Scientist: The target is CsgE, a curli assembly and transport protein from Pseudomonas citronellolis, and the binder is a nanobody, numbered sequentially along its chain.

Target sequence: MNPALALLLCLLLLTPASGRAGEEDELNGFIVDDTISHIGHDFYRFFSERLRDSSRLDFNLVVRERPSARWGSLVWVEFQQRVLYREFLAPNTAELKTVAYAAADRVAQAVVRQRLENLLQDTTDIERDEL

Starting nanobody: QVQLVETGGGLVQPGGSLRLSCTASGFTFRLSAVTWYRQAPGKQRELVAVILPASDKTNYTDSVRGRFTISRDNTKNMVYLQMNSLKPEDTAVYYCNVPSYDSWGQGTQVTVSS

Backbone model:
Amino acid sequence: MNPALALLLCLLLLTPASGRAGEEDELNGFIVDDTISHIGHDFYRFFSERLRDSSRLDFNLVVRERPSARWGSLVWVEFQQRVLYREFLAPNTAELKTVAYAAADRVAQAVVRQRLENLLQDTTDIERDEL
Amino acid sequence: QVQLVETGGGLVQPGGSLRLSCTASGFTFRLSAVTWYRQAPGKQRELVAVILPASDKTNYTDSVRGRFTISRDNTKNMVYLQMNSLKPEDTAVYYCNVPSYDSWGQGTQVTVSS
Repeated sequence: MNPALALLLCLLLLTPASGRAGEEDELNGFIVDDTISHIGHDFYRFFSERLRDSSRLDFNLVVRERPSARWGSLVWVEFQQRVLYREFLAPNTAELKTVAYAAADRVAQAVVRQRLENLLQDTTDIERDEL
Repeated sequence: QVQLVETGGGLVQPGGSLRLSCTASGFTFRLSAVTWYRQAPGKQRELVAVILPASDKTNYTDSVRGRFTISRDNTKNMVYLQMNSLKPEDTAVYYCNVPSYDSWGQGTQVTVSS
């Protein structure tokens, strides 16, 4: 009766070692896929491919989507809770690779600008962040 | 630098027609969605029509479907909104918008009144 319970407890103790992968991804910078539809996932894959190829990716991004049958999928990219890019996409967007590559290049430039702005804000006016 | 300029607004009687134009510059026009929004006095801005990137796919809010047509000319970097069978409830400032650049025009007034 109790031997099966003891075996289950031992198996649970042997499995906790795999949780570190998510933290290593965060330390190296990564792009979260929070998309829903096929076009959103395809955009994410092309966007991520380009961004990793063209930058050091020492920052974190989130790619989000709100599907709409009427308007197409609204896809957007967030950096530190700021929207740096958004676009409406049809489910079968032609040249999606070209669209996503252009988006990645623009987001990379926007991240550089935002980091510089944040640095200048942090060094010049800490007391004025409310006003 | 992205710039959008709306033209073609005016005063028209109910049942009349207007064609709005949006001239765009400073970006890769065909790879970007273009939208028309409108804002009536005292109301929130509402999405009216979309033309999707790298395609000729369009869609509309229900109140204008069958009466309004969005189109674009990628060689001229222009977007159009053909508005037919206009009603008093279509009275608003109309804006073109390019979501990917978070860019807006200054708007053009459409007034449908007898």

Where is the site?

Colleague: It spans the target's strand from Tyr85 to Leu89, loops carrying Arg70, Trp71 and Ala90 to Glu95, and a helix bearing Thr98, Val99 and Arg106. All structures and binding changes here are computed predictions, with nothing measured in a lab. Each mutant is built on and compared with the baseline, the best design so far.

Scientist: Does p.Thr35Tyr + p.Ala54Val + p.Ser100Lys improve the nanobody's affinity?

Colleague: No, predicted affinity drops sharply, and no reliable binding pose emerges. In the baseline, Thr35 rests on target Phe88, Ala54 grazes Ala94 and Glu95, and Ser100 hydrogen-bonds to Arg86 and Arg106. Each replacement is bulkier, so crowding is plausible, but I can't single one out.

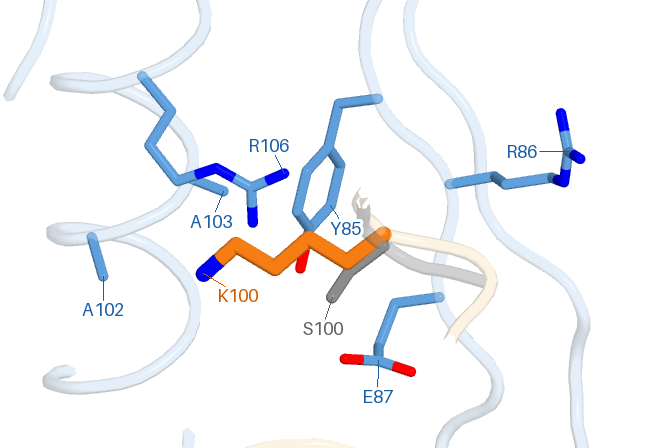
p.Ser100Lys overlaid on the baseline pose near target Tyr85, Arg86 and Arg106, with the old side chain gray, the new one orange and target residues blue. In every panel, a dashed line is a polar contact in that particular model; the description keeps to bonds found in a majority of the models.

Scientist: What does p.Ser32Gly + p.Pro53Leu + p.Ala54Val do to affinity?

Colleague: It greatly reduces predicted affinity, again leaving the pose uncertain. Binder Ser32 only brushes target Glu87, whereas Pro53 lies against Glu87 and Phe88. Replacing that rigid ring and enlarging its neighbour may distort CDR2.

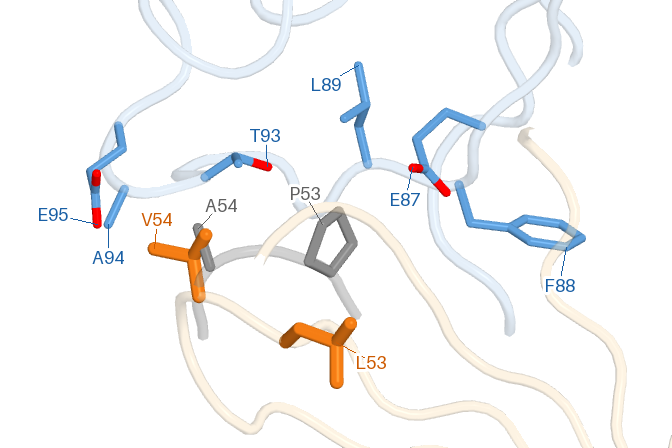
p.Pro53Leu and p.Ala54Val overlaid on the baseline pose near target Glu87, Phe88 and Glu95.

Scientist: Does the p.Ala33Leu mutant hold the target more tightly?

Colleague: Seemingly not; its predicted grip is far looser, with no trustworthy pose. Binder Ala33, in CDR1, touches target Phe88 and hydrogen-bonds through its backbone to Glu87. So close an approach probably leaves no room for leucine.

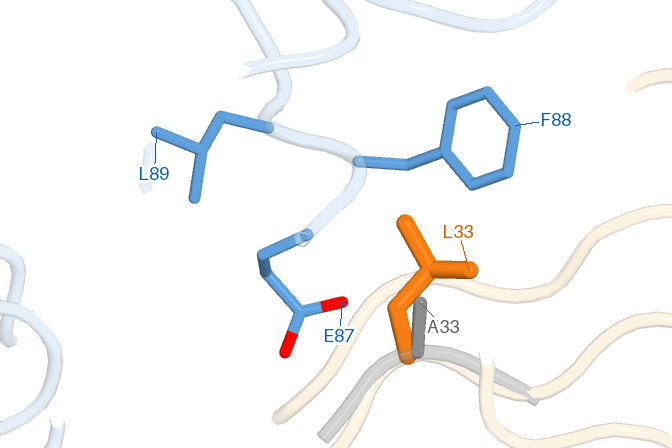
p.Ala33Leu overlaid on the baseline pose beside target Glu87, Phe88 and Leu89.

Scientist: How does p.Leu52Lys + p.Lys57Ile + p.Ser100Leu affect recognition?

Colleague: Predicted recognition suffers badly, and the model finds no convincing pose. Lysine puts a charge where binder Leu52 covers the nonpolar target residues Phe88 and Ala90. Isoleucine cannot make Lys57's hydrogen bond to target Asn92, and leucine adds bulk at Ser100. Any of these could contribute.

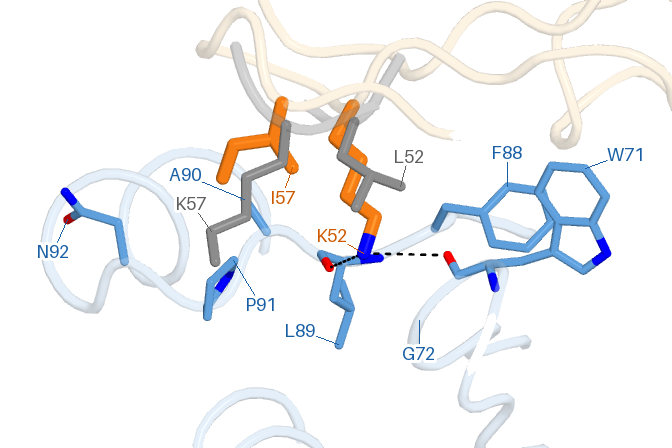
p.Leu52Lys and p.Lys57Ile near target Phe88, Ala90 and Asn92.

Scientist: Would p.Thr35Ser improve affinity?

Colleague: No, computed affinity drops. Without threonine's methyl group, binder Ser35 hardly reaches target Phe88. Small gains elsewhere, at target Trp71 and Arg106, apparently don't make up for it.

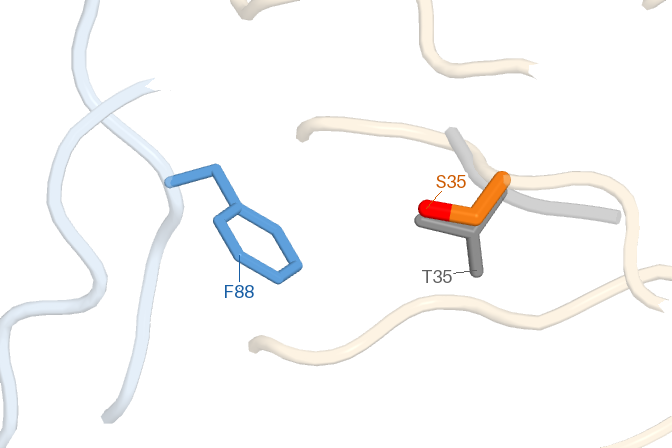
p.Thr35Ser beside target Phe88.

Scientist: What about the effect of p.Pro53Asn on affinity?

Colleague: It reduces predicted affinity. Proline's packing against target Glu87 and Phe88 gives way to glancing contact with Ala90 and Val99, and binder Lys57 loses its bond to Asn92. Proline likely both fills this spot and shapes the loop.

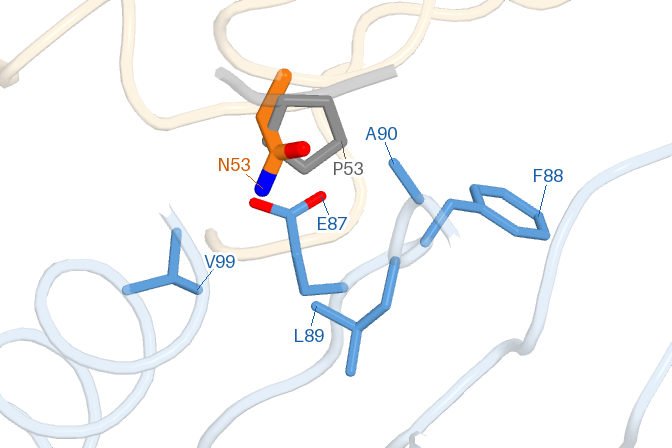
p.Pro53Asn among target Glu87, Phe88, Ala90 and Val99.

Scientist: Does p.Leu52Tyr give a tighter hold?

Colleague: Seemingly yes, the modelled grip tightens. Tyrosine keeps leucine's contacts with target Phe88 and Ala90, extends to Trp71 and Leu89, and hydrogen-bonds to the Trp71 backbone. An aromatic ring with a polar tip appears to suit a greasy patch edged by exposed backbone. This mutant becomes the baseline.

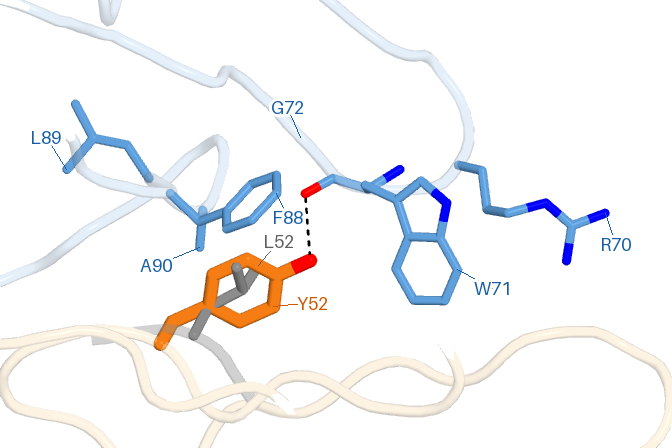
p.Leu52Tyr among target Trp71, Phe88, Leu89 and Ala90.

Scientist: What happens to recognition with p.Ser32His + p.Val50Arg + p.Ala54Gly?

Colleague: Predicted recognition improves. Binder His32 hydrogen-bonds to target Glu87, which serine scarcely reached. Arg50 keeps valine's contact with Trp71, bonds to that residue's backbone and also reaches Phe88. Gly54 trades alanine's packing on Glu95 for backbone hydrogen bonds with Ala94 and Glu95. This comparison can't divide the credit, and all three enter the baseline.

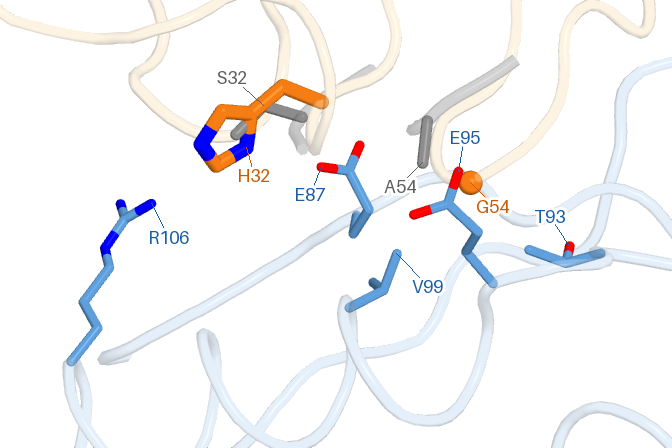
p.Ala54Gly and p.Ser32His near target Glu87, Thr93 and Glu95.

Scientist: Is affinity any higher with p.Arg30Lys?

Colleague: No, predicted affinity is steady. Binder Arg30, in CDR1, forms a salt bridge with target Glu95, while lysine finds no lasting partner. That bridge seems dispensable here, though the baseline keeps arginine.

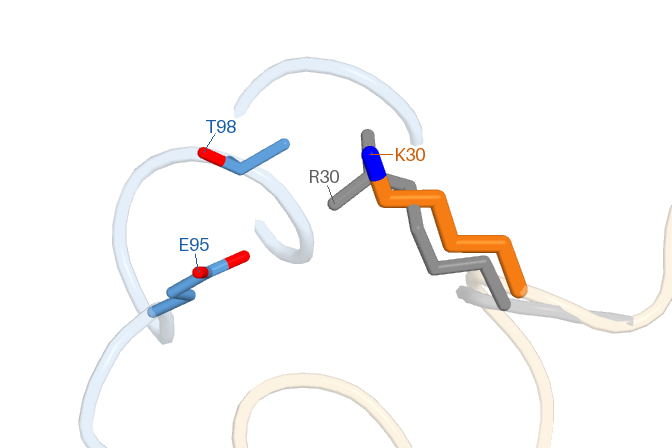
p.Arg30Lys near target Glu95 and Thr98.

Scientist: What does the reversion p.His32Ser do to affinity?

Colleague: It leaves predicted affinity about the same, although the hydrogen bond to target Glu87 disappears. The earlier triple mutant's gain therefore probably owes more to binder Arg50, Gly54 or both. His32 stays.

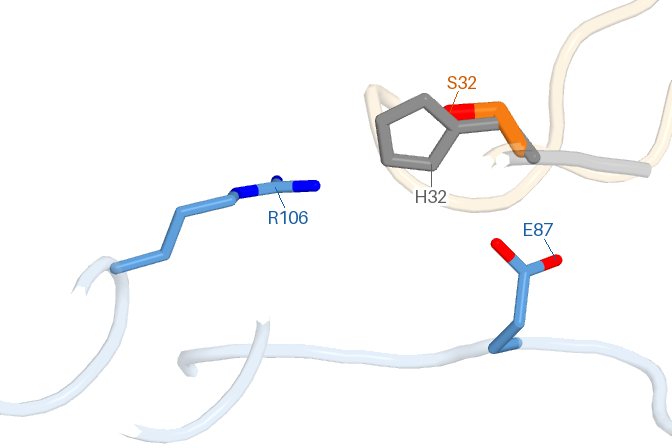
p.His32Ser near target Glu87 and Arg106.

Scientist: Does the p.Lys57His mutant hold on more firmly?

Colleague: Seemingly not; its modelled grip stays similar. Binder Lys57 now rests against target Ala90 and Asn92, and histidine keeps only Ala90. This CDR2 position appears to tolerate the swap, and the baseline is unchanged.

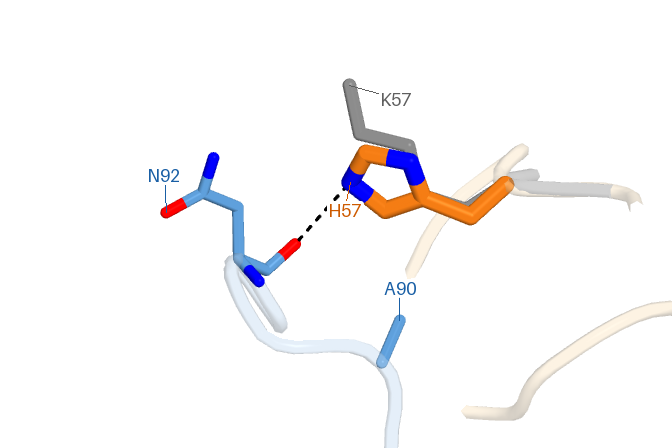
p.Lys57His beside target Ala90 and Asn92.

Scientist: How is recognition affected by p.Arg50Glu + p.Tyr101Met + p.Asp102Ile?

Colleague: Predicted recognition suffers greatly. Binder Glu50 still touches target Trp71 and Phe88 but loses the backbone bond, as expected if it needs a hydrogen donor. In CDR3, Met101 stays against Arg106, while Ile102 gives up aspartate's salt bridge with Arg86 and touches Val83 instead. Either lost polar contact could matter.

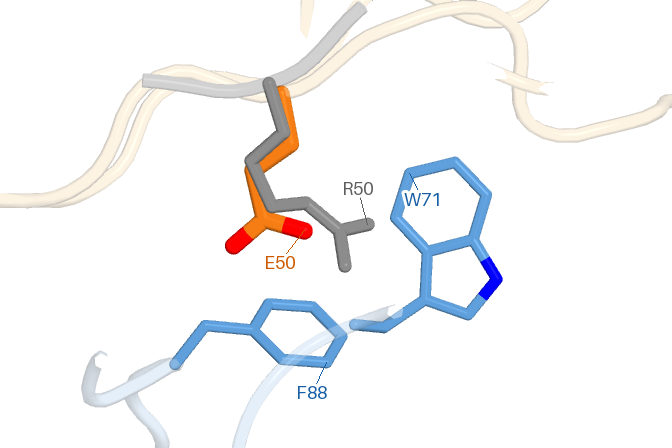
p.Arg50Glu beside target Trp71 and Phe88.

Scientist: Does p.Phe29Val improve affinity?

Colleague: Yes, predicted affinity improves, although neither residue at this CDR1 position makes lasting contact with the target. Elsewhere, binder Pro53 gains packing against target Val99, and Tyr101 a hydrogen bond to Arg106. The loops may settle differently, but the contacts don't establish why. Val29 joins the baseline.

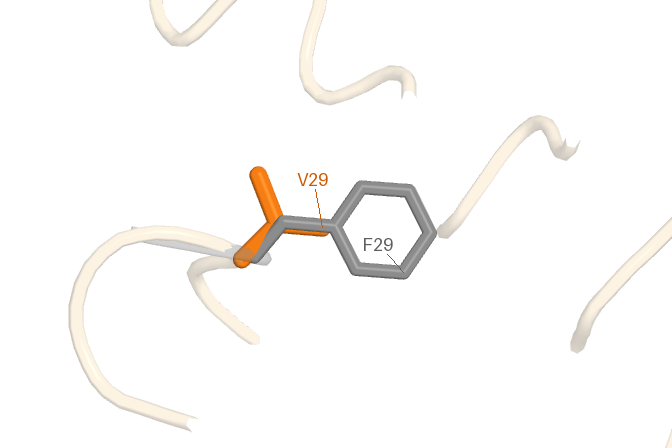
p.Phe29Val, with no target residue close enough to be drawn.

Scientist: What does p.Tyr52Trp + p.Gly54Asp + p.Tyr101His do to affinity?

Colleague: It reduces computed affinity. Binder Trp52 still covers the aromatic patch, but its hydrogen bond goes to the backbone of target Leu89 instead of Trp71. Asp54 loses glycine's backbone bonds and brings a negative charge near Glu95, while His101 lets go of Arg106. Their separate costs are unclear.

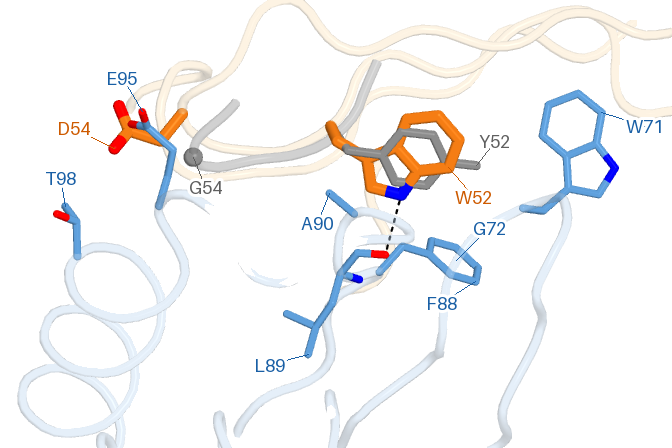
p.Tyr52Trp and p.Gly54Asp near target Trp71, Phe88, Leu89 and Glu95.

Scientist: Is the hold tighter with p.Arg30Ser + p.Tyr52His + p.Gly54Pro?

Colleague: Seemingly not; the predicted grip loosens greatly. Binder Ser30 loses the salt bridge to target Glu95. The smaller His52 bonds to the Phe88 backbone but no longer reaches Trp71 or Leu89. Pro54, which has no backbone hydrogen to donate, merely leans on Glu95 and Val99. Since the bridge looked dispensable earlier, I suspect the CDR2 mutations.

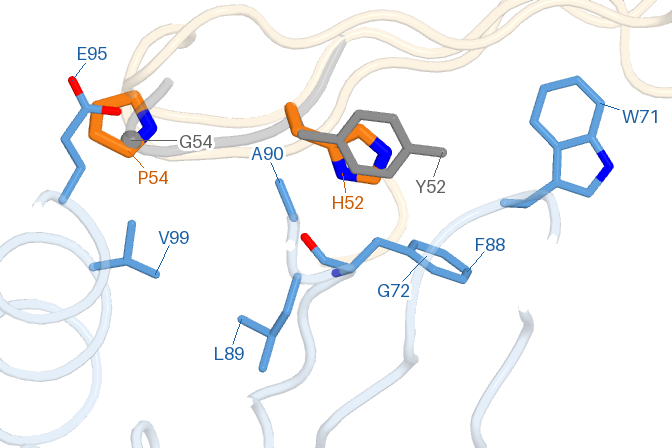
p.Tyr52His and p.Gly54Pro near target Trp71, Phe88, Glu95 and Val99.

Scientist: How does the reversion p.Arg50Val affect recognition?

Colleague: Predicted recognition suffers severely. Valine still touches target Trp71 but loses the bond to its backbone and the contact with Phe88. Binder Gly54 also loses its bonds to Ala94 and Glu95, suggesting that Arg50 helps seat the whole of CDR2. This single mutation shows how much the current baseline depends on arginine.

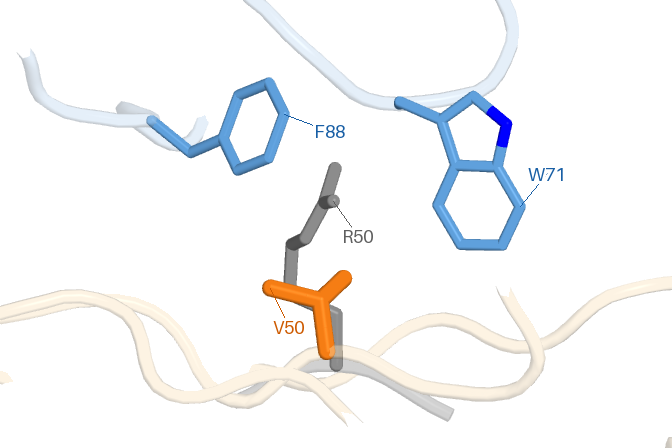
p.Arg50Val beside target Trp71 and Phe88.

Scientist: Can p.Tyr52Leu + p.Gly54Val + p.Ser55Arg improve affinity?

Colleague: No, predicted affinity drops. Binder Leu52 keeps target Phe88 and Ala90 but gives up Trp71 and Leu89. Val54 rests on Ala94 and Glu95 without glycine's hydrogen bonds. Arg55 makes fuller contact with Ala94 than serine did, apparently too little to compensate.

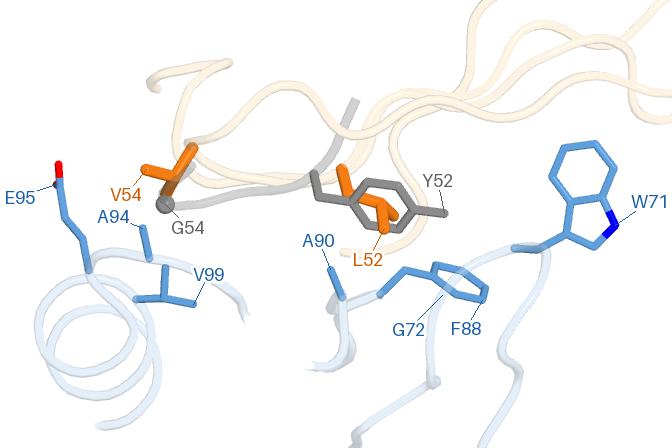
p.Tyr52Leu and p.Gly54Val near target Trp71, Phe88, Ala94 and Glu95.

Scientist: What does p.Gly54Lys do to affinity?

Colleague: It reduces predicted affinity sharply. Lysine lies against target Glu95 and Thr98 without forming a salt bridge, and glycine's backbone bonds vanish. Binder Arg30, Leu31 and Tyr52 also lose their contacts with Glu95, Val99 and Phe88, respectively. A side chain here probably prevents the backbones from meeting, even when its charge looks complementary.

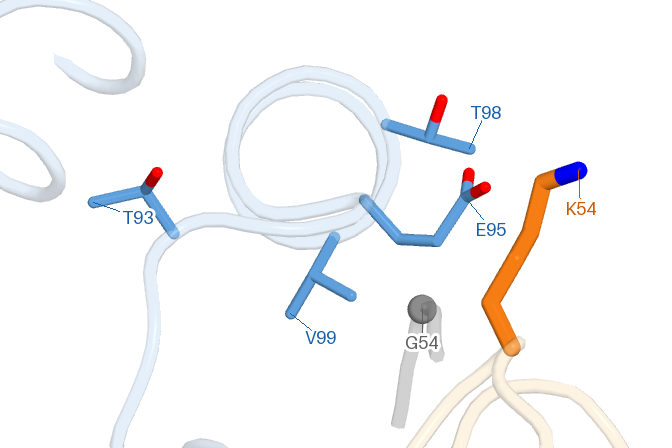
p.Gly54Lys near target Glu95, Thr98 and Val99.

Scientist: Which design comes out best overall?

Colleague: The one carrying p.Phe29Val + p.Ser32His + p.Val50Arg + p.Leu52Tyr + p.Ala54Gly. It is predicted to bind far better than the starting nanobody, with a confidently modelled interface.

Final nanobody: QVQLVETGGGLVQPGGSLRLSCTASGFTVRLHAVTWYRQAPGKQRELVARIYPGSDKTNYTDSVRGRFTISRDNTKNMVYLQMNSLKPEDTAVYYCNVPSYDSWGQGTQVTVSS

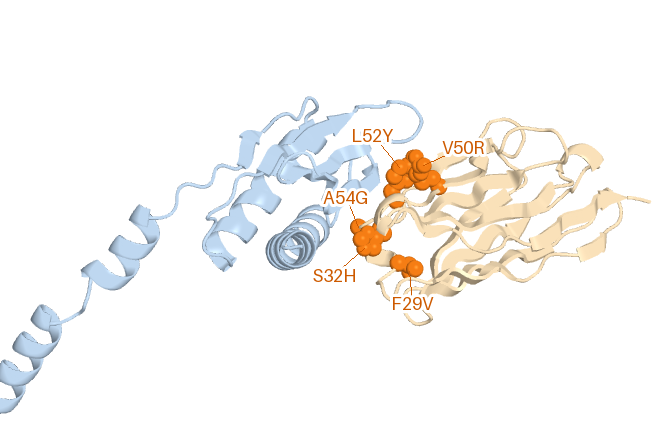
The whole final complex, with the target pale blue, the binder pale orange and side chains that differ from the start as orange spheres.

Scientist: So what does this target want from a binder?

Colleague: The predictions favor a CDR2 that covers target Trp71 and Phe88 while hydrogen-bonding to exposed backbone. That means a long hydrogen donor, arginine, at binder position 50 and a polar-tipped aromatic, tyrosine, at 52. Proline suits 53, and glycine at 54 lets the loop meet target Ala94 and Glu95 backbone to backbone.

Around that core, they favor a small alanine at binder 33, threonine over serine at 35 in the starting design, and valine over phenylalanine at 29. Ser100 and Tyr101 supply hydrogen bonds around target Arg86 and Arg106, though neither was mutated alone. Binder positions 30, 32 and 57 each tolerate the single swap tried there.

The predictions argue against bulk at binder 33 or 54, losing proline at 53, shortening Arg50, and any replacement at 52 that gives up tyrosine's bond to the target's Trp71 backbone.